Substitutions in a minibinder against an N-acetyltransferase domain

A tyrosine stands out at this site on the target, an N-acetyltransferase domain-containing protein. It lies beside a phenylalanine on a helix, with charged and polar loops nearby. All structures and binding changes here come from computation, not laboratory measurement.

Target: MAAEIINVSTEEQLQQALDIRKDVFVLEQKVPIDLEIDDYDRLESDAHHILIKSEGQYAATGRITYYNKDSAKMQRIAVRKPFRSKGIGRVLMMALEAQARELKLQYSVLDAQVQAEAFYRKLGYETISDEPFDDAGIPHVRMKKEL

Starting binder: DLLAAALALAEGLPPEDQREFLRLMDEAFAEREEAVRDGADPDDALFEFMQSYSGIMRGFRERARRR

The binder has three helices, and substitutions lie in the third unless noted. Each step modifies the working design, the best so far, and is compared with it.

Step 1 is p.Ser52Gly + p.Ile56Val + p.Arg58Ala + p.Glu62Tyr. Ser52 grazes the target, while the others rest on its Gln29, Ala136 and Pro32/Leu35, respectively. Predicted affinity is lower. Tyr62 hydrogen-bonds to target Asp34, but binder Arg66 loses its salt bridge there and Ala58 leaves Ala136, possibly a poor trade.

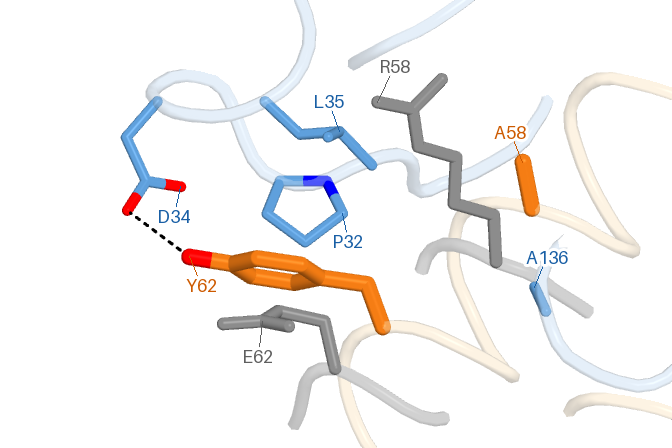
Binder p.Glu62Tyr + p.Arg58Ala near target Pro32, Asp34, Leu35 and Ala136, with old side chains gray, new ones orange and target residues blue. Throughout, dashed lines are the polar contacts of just the one model drawn; the text follows the consensus of the predictions, so the two can differ.

Step 2 combines p.Leu2Phe (helix 1), p.Glu20Lys + p.Ala35Leu (helix 2) and p.Arg63Gly. Only Leu2 makes firm contact, with target Gln115. Predicted affinity decreases sharply. No reliable pose emerges, leaving the cause open, though glycine can destabilize helices.

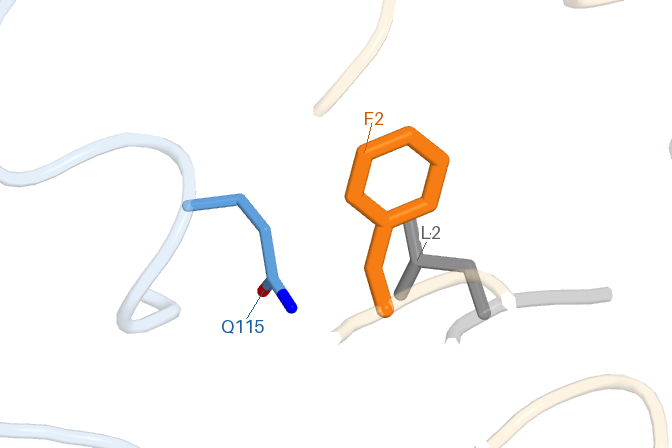
Binder p.Leu2Phe beside target Gln115.

Step 3 tries p.Gln51Ser + p.Ser52Glu + p.Arg66Ala. Gln51 hydrogen-bonds to target Gln29, Ile77 and Gln113, Ser52 brushes Glu28, and Arg66 pairs with Asp34. The variant is predicted to bind more weakly. Its placement is uncertain, but lost polar contacts could contribute.

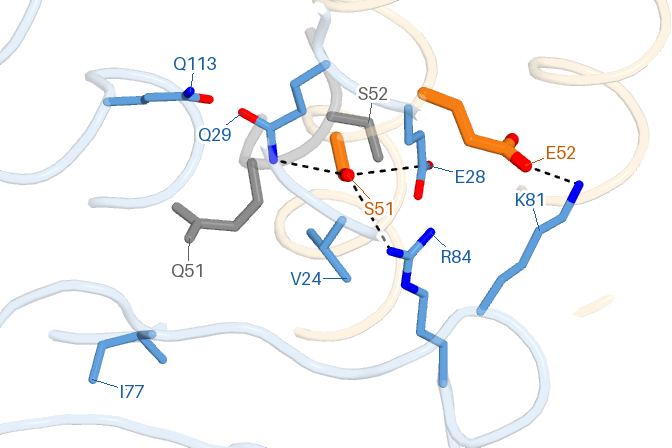
Binder p.Gln51Ser + p.Ser52Glu near target Glu28, Gln29, Ile77 and Gln113.

In step 4, p.Glu48Gly + p.Ser52Glu + p.Arg58Leu + p.Arg63Ser, Glu48 starts out against target Arg84 and Ser85, Arg58 lies on Ala136, and the others make glancing contact. The set is expected to hurt. Again the pose is unresolved. Glu52, shared with step 3, might be repelled by target Glu28.

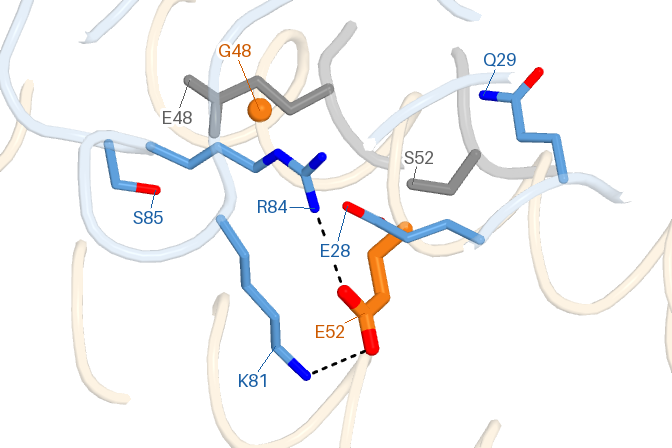
Binder p.Ser52Glu + p.Glu48Gly near target Glu28, Arg84 and Ser85.

Step 5 is p.Asp43Glu + p.Phe47Asp + p.Glu62Tyr. Asp43 pairs with target Lys122, Phe47 sits against Ala116, Phe119 and Tyr120, and Glu62 meets Pro32 and Leu35. Predicted affinity is much lower. There is no dependable pose, but putting a charge against that hydrophobic patch is plausibly costly.

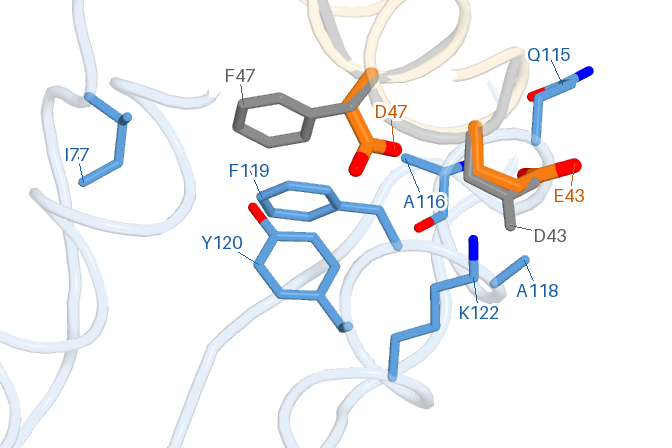
Binder p.Asp43Glu + p.Phe47Asp, overlaid on the earlier pose, near target Phe119, Tyr120 and Lys122.

Step 6 applies p.Met50Leu + p.Ser54Glu to the still unchanged starting binder. Both old residues touch target Gln113, with Met50 also on Gln115 and Ser54 on Ile138. Predicted affinity increases, and this becomes the working design. In a shifted pose, Leu50 meets target Phe119 and Tyr120, while Glu54 hydrogen-bonds to Gln113 and Tyr120. Better hydrophobic packing, longer polar reach or both may be responsible.

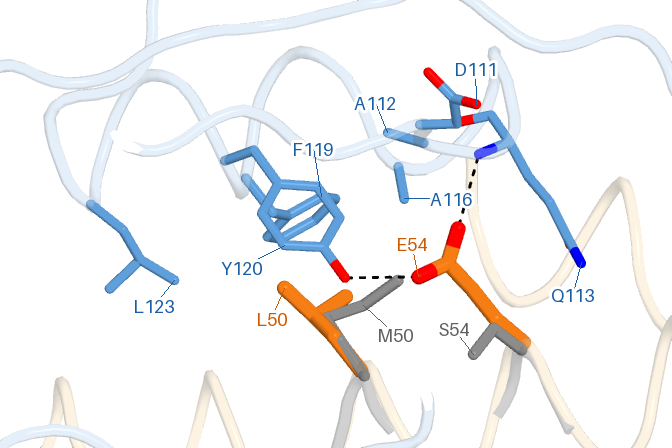
Binder p.Ser54Glu + p.Met50Leu near target Gln113, Phe119 and Tyr120, with the old binder overlaid on the new pose.

Step 7, p.Leu50Phe + p.Tyr53Asn, replaces the leucine on target Phe119 and Tyr120 and a tyrosine hydrogen-bonded to Gln115. The pair is expected to hurt badly. The binder moves, Phe50 loses target Tyr120, and Asn53 bonds to Gln113 instead. The ring may be too bulky here.

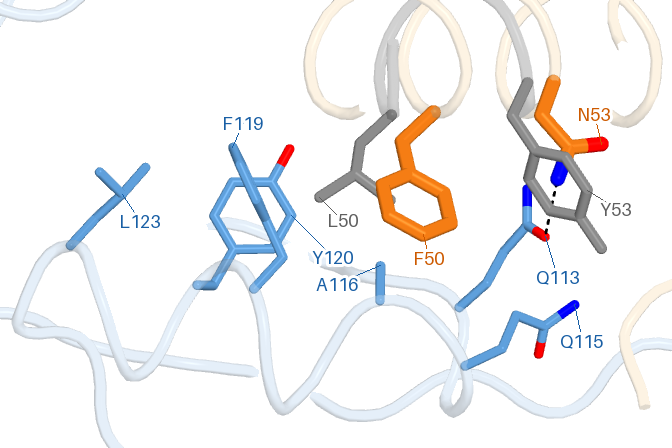
Binder p.Leu50Phe + p.Tyr53Asn near target Gln113, Gln115, Phe119 and Tyr120.

Step 8 brings p.Asp44Glu + p.Arg58Lys + p.Glu62Ala + p.Arg65Ser. Asp44 and Arg58 form salt bridges with target Arg90 and Asp135, Glu62 covers Pro32 and Leu35, and Arg65 touches Gly137. Predicted affinity decreases. The pose shifts and Glu44 moves to target Ser85 and Gly87. Both bridges vanish despite the conserved charges, suggesting that geometry matters too.

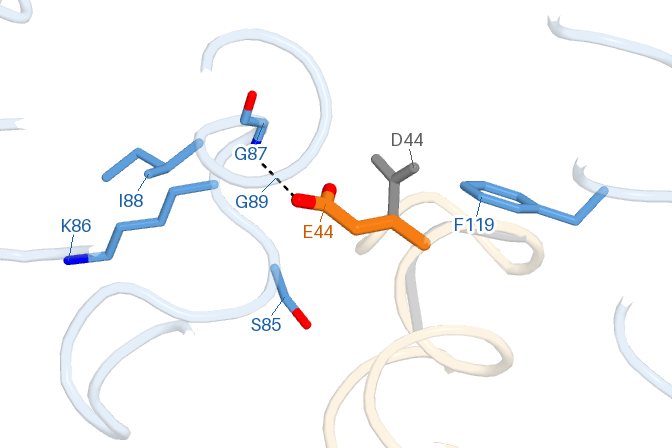
Binder p.Asp44Glu near target Ser85 and Gly87, with the old binder overlaid on the new pose.

Step 9 joins p.Leu24Phe (helix 2) with p.Phe60Met + p.Arg66Gly. Leu24 skims target Glu28, Phe60 lies on Lys30, and Arg66 engages Pro32 and Asp34. The result is predicted to bind far more weakly. The model cannot place it with confidence, so lost grip on that target loop is only a guess.

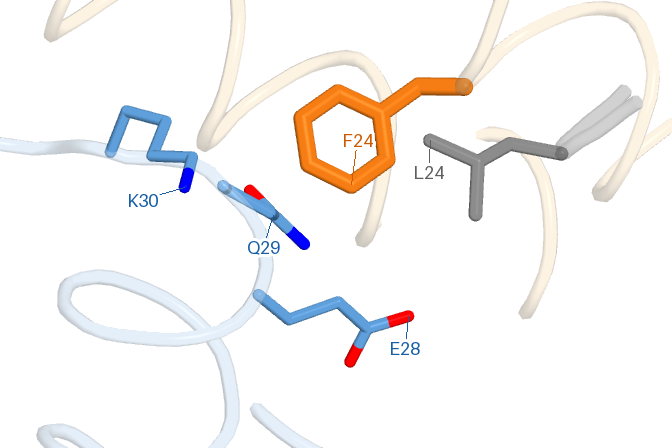
Binder p.Leu24Phe near target Glu28, Gln29 and Lys30.

Step 10 is p.Ala5Leu (helix 1), p.Glu27Asp (helix 2) and p.Glu48Asp + p.Arg61Ser. The old residues contact target Gln115, Lys81, Ser85/Gly89 and Gly137/Ile138, respectively. Predicted affinity is higher, so all four are kept. Asp48 lies against target Arg84 and still bonds to the Ser85 backbone, and binder Leu24 regains Lys30. The other three substitutions shed contacts, so the gain has no obvious explanation.

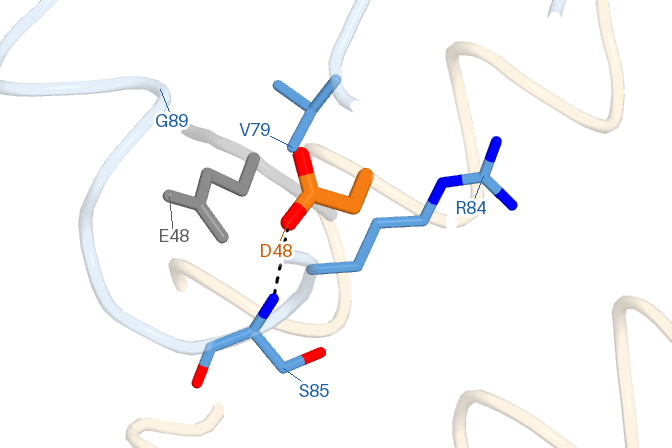
Binder p.Glu48Asp near target Arg84, Ser85 and Gly89.

Step 11 makes p.Glu20Met (helix 2) + p.Arg58Glu + p.Phe60Leu. Glu20 and Phe60 both engage target Lys30, while Arg58 pairs with Asp135. Predicted affinity is far lower. Met20 still touches the lysine, but both salt bridges disappear and Leu60 loses contact. Reversing the charge near target Asp135 probably adds to the cost.

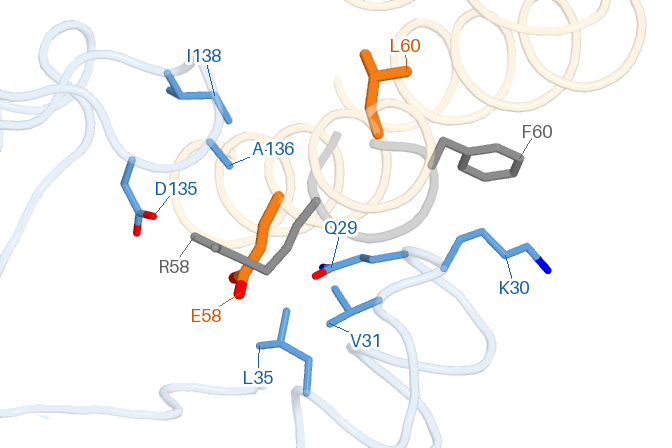
Binder p.Arg58Glu + p.Phe60Leu near target Lys30, Asp135 and Ala136.

Step 12 combines p.Leu2Ile (helix 1) with p.Ala45Gln + p.Phe47Tyr + p.Leu50Ala. Leu2 touches target Gln115 and Ala45 grazes Ser85. Phe47 nestles among Ile77, Gly89, Phe119 and Tyr120, and Leu50 now covers Gln113, Gln115 and Ala116. Predicted affinity decreases greatly. Tyr47 loses target Ile77 and Ala50 packs only against Gln115, which suggests a poorly filled interface center.

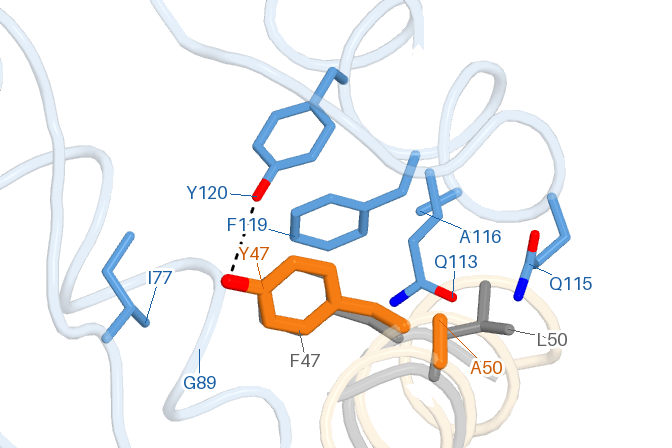
Binder p.Phe47Tyr + p.Leu50Ala near target Ile77, Gln115, Phe119 and Tyr120.

In step 13, p.Ala40Val (a loop position) accompanies p.Gly55Asn + p.Phe60Arg + p.Arg66Lys. Ala40 rests on target Ser85, Gly55 lies near Gln29 and Val31, Phe60 is on Lys30, and Arg66 pairs with Asp34. These are expected to hurt considerably. No trustworthy pose results, though crowding at 55 or repulsion between Arg60 and target Lys30 is conceivable.

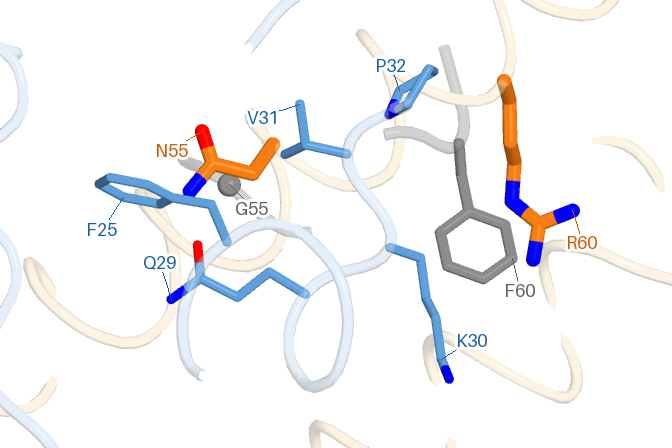
Binder p.Gly55Asn + p.Phe60Arg, overlaid on the earlier pose, near target Gln29, Lys30 and Val31.

Step 14 tries p.Asp43Leu + p.Met57Phe + p.Arg66Met. Asp43 and Arg66 pair with target Lys122 and Asp34, and Met57 leans on Ile138. The variant is predicted to bind much more weakly. Phe57 adds contact with target Gly137, but that apparently cannot offset losing both salt bridges.

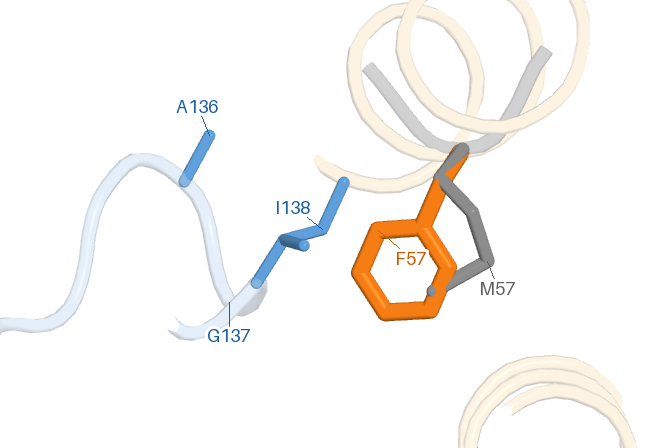
Binder p.Met57Phe near target Ala136, Gly137 and Ile138.

Step 15 is p.Asp41Glu (a loop position) + p.Asp48Tyr + p.Arg66Gln. Asp41 hardly reaches target Arg90, Asp48 contacts Arg84 and Ser85, and Arg66 holds Pro32 and Asp34. Predicted affinity decreases steeply. Tyr48 packs against target Val79 and Arg84 but drops the Ser85 hydrogen bond, and Gln66 disengages. Either loss could matter.

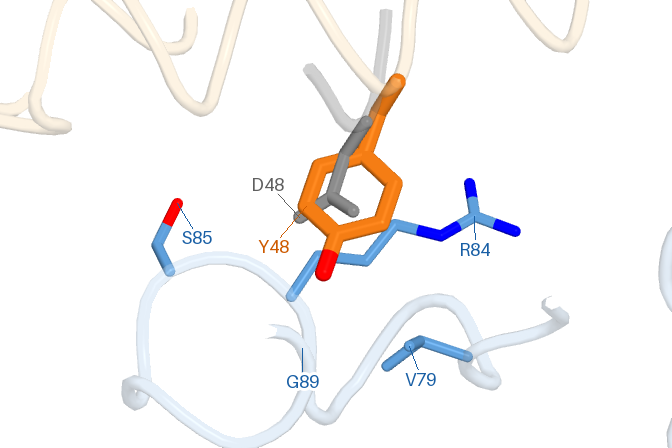
Binder p.Asp48Tyr near target Val79, Arg84 and Ser85.

Step 16 applies p.Leu24Thr (helix 2) + p.Asp43Arg + p.Leu50Asn. The old residues meet target Lys30, Phe119/Lys122 and Gln113/Gln115/Ala116, respectively. Predicted affinity is lower. Asn50 hydrogen-bonds to target Gln115 but packs less, Thr24 leaves Lys30, and Arg43 faces Lys122, probably repelling it.

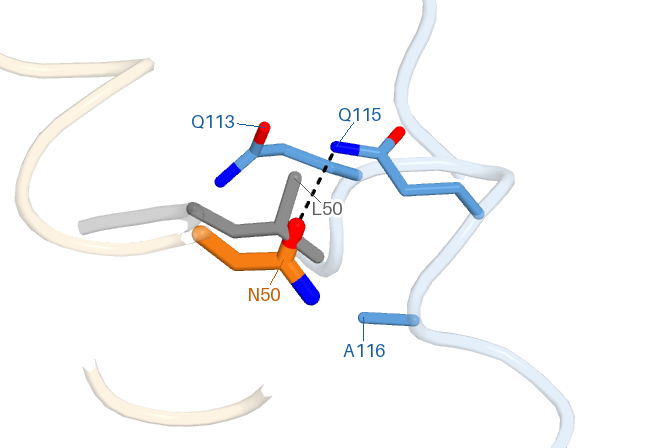
Binder p.Leu50Asn near target Gln113, Gln115 and Ala116.

Step 17 is p.Asp1Ser + p.Leu2Ile, at the N-terminus, with p.Gln51Asn. Asp1 has no lasting contact, Leu2 touches target Gln115, and Gln51 bonds to the Ile77 backbone. The variant is predicted to bind more tightly and is kept. Ile2 stays on target Gln115, Asn51 gives up the hydrogen bond, and binder Arg58 gains Val31. These changes do not clearly account for the improvement.

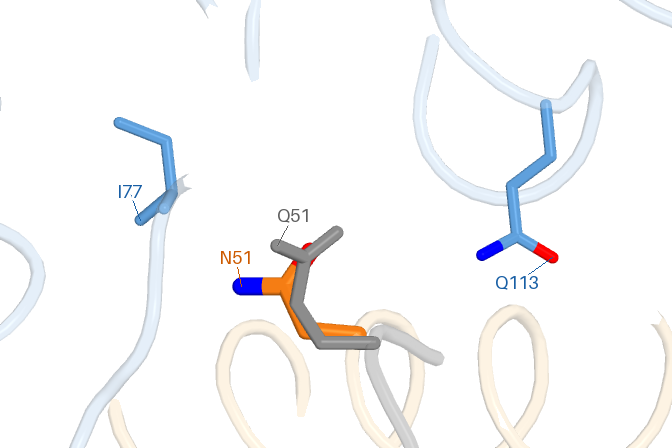
Binder p.Gln51Asn near target Ile77 and Gln113.

The best design carries the substitutions from steps 6, 10 and 17. Its modelled interface is confident, and its predicted affinity is far higher than the starting binder's.

Final binder: SILALALALAEGLPPEDQREFLRLMDDAFAEREEAVRDGADPDDALFDFLNSYEGIMRGFSERARRR

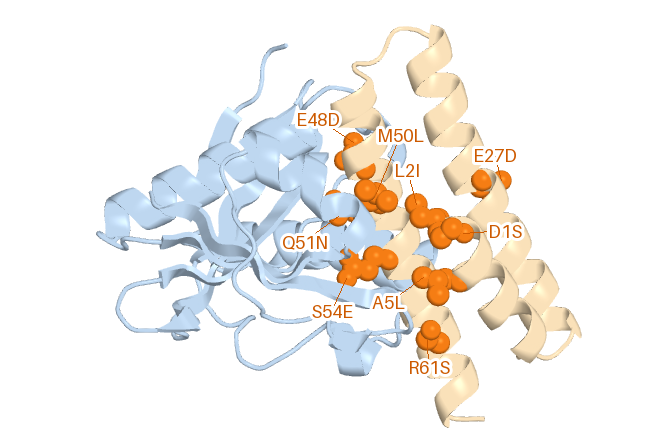
The final complex, with the target pale blue, the binder pale orange and side chains that differ from the start as orange spheres.

No substitution was tested alone, so preferences at individual positions are inferences. The predictions favor a hydrophobic center on helix 3, with Phe47 against target Ile77, Met93, Phe119 and Tyr120, and a medium-sized Leu50 beside Gln113, Gln115 and Ala116. Binder Tyr53 and Met57 cover target Ile138, while Phe60 and Leu24 rest on Lys30.

Around that center, the predictions favor matched charges: binder Asp43 with target Lys122, Asp44 with Arg90, Glu20 with Lys30, Glu31 with Arg84, Arg58 with Asp135 and Arg66 with Asp34. Binder Asp48 supplies a short hydrogen-bond acceptor for the target's Ser85 backbone, and Glu54 ends up bonded to target His140. The changes to avoid, judging by the lower-scoring combinations, are polar groups at 47, a ring, alanine or asparagine at 50, glycine or tyrosine at 48, replacing Phe60, and removing or reversing the paired charges.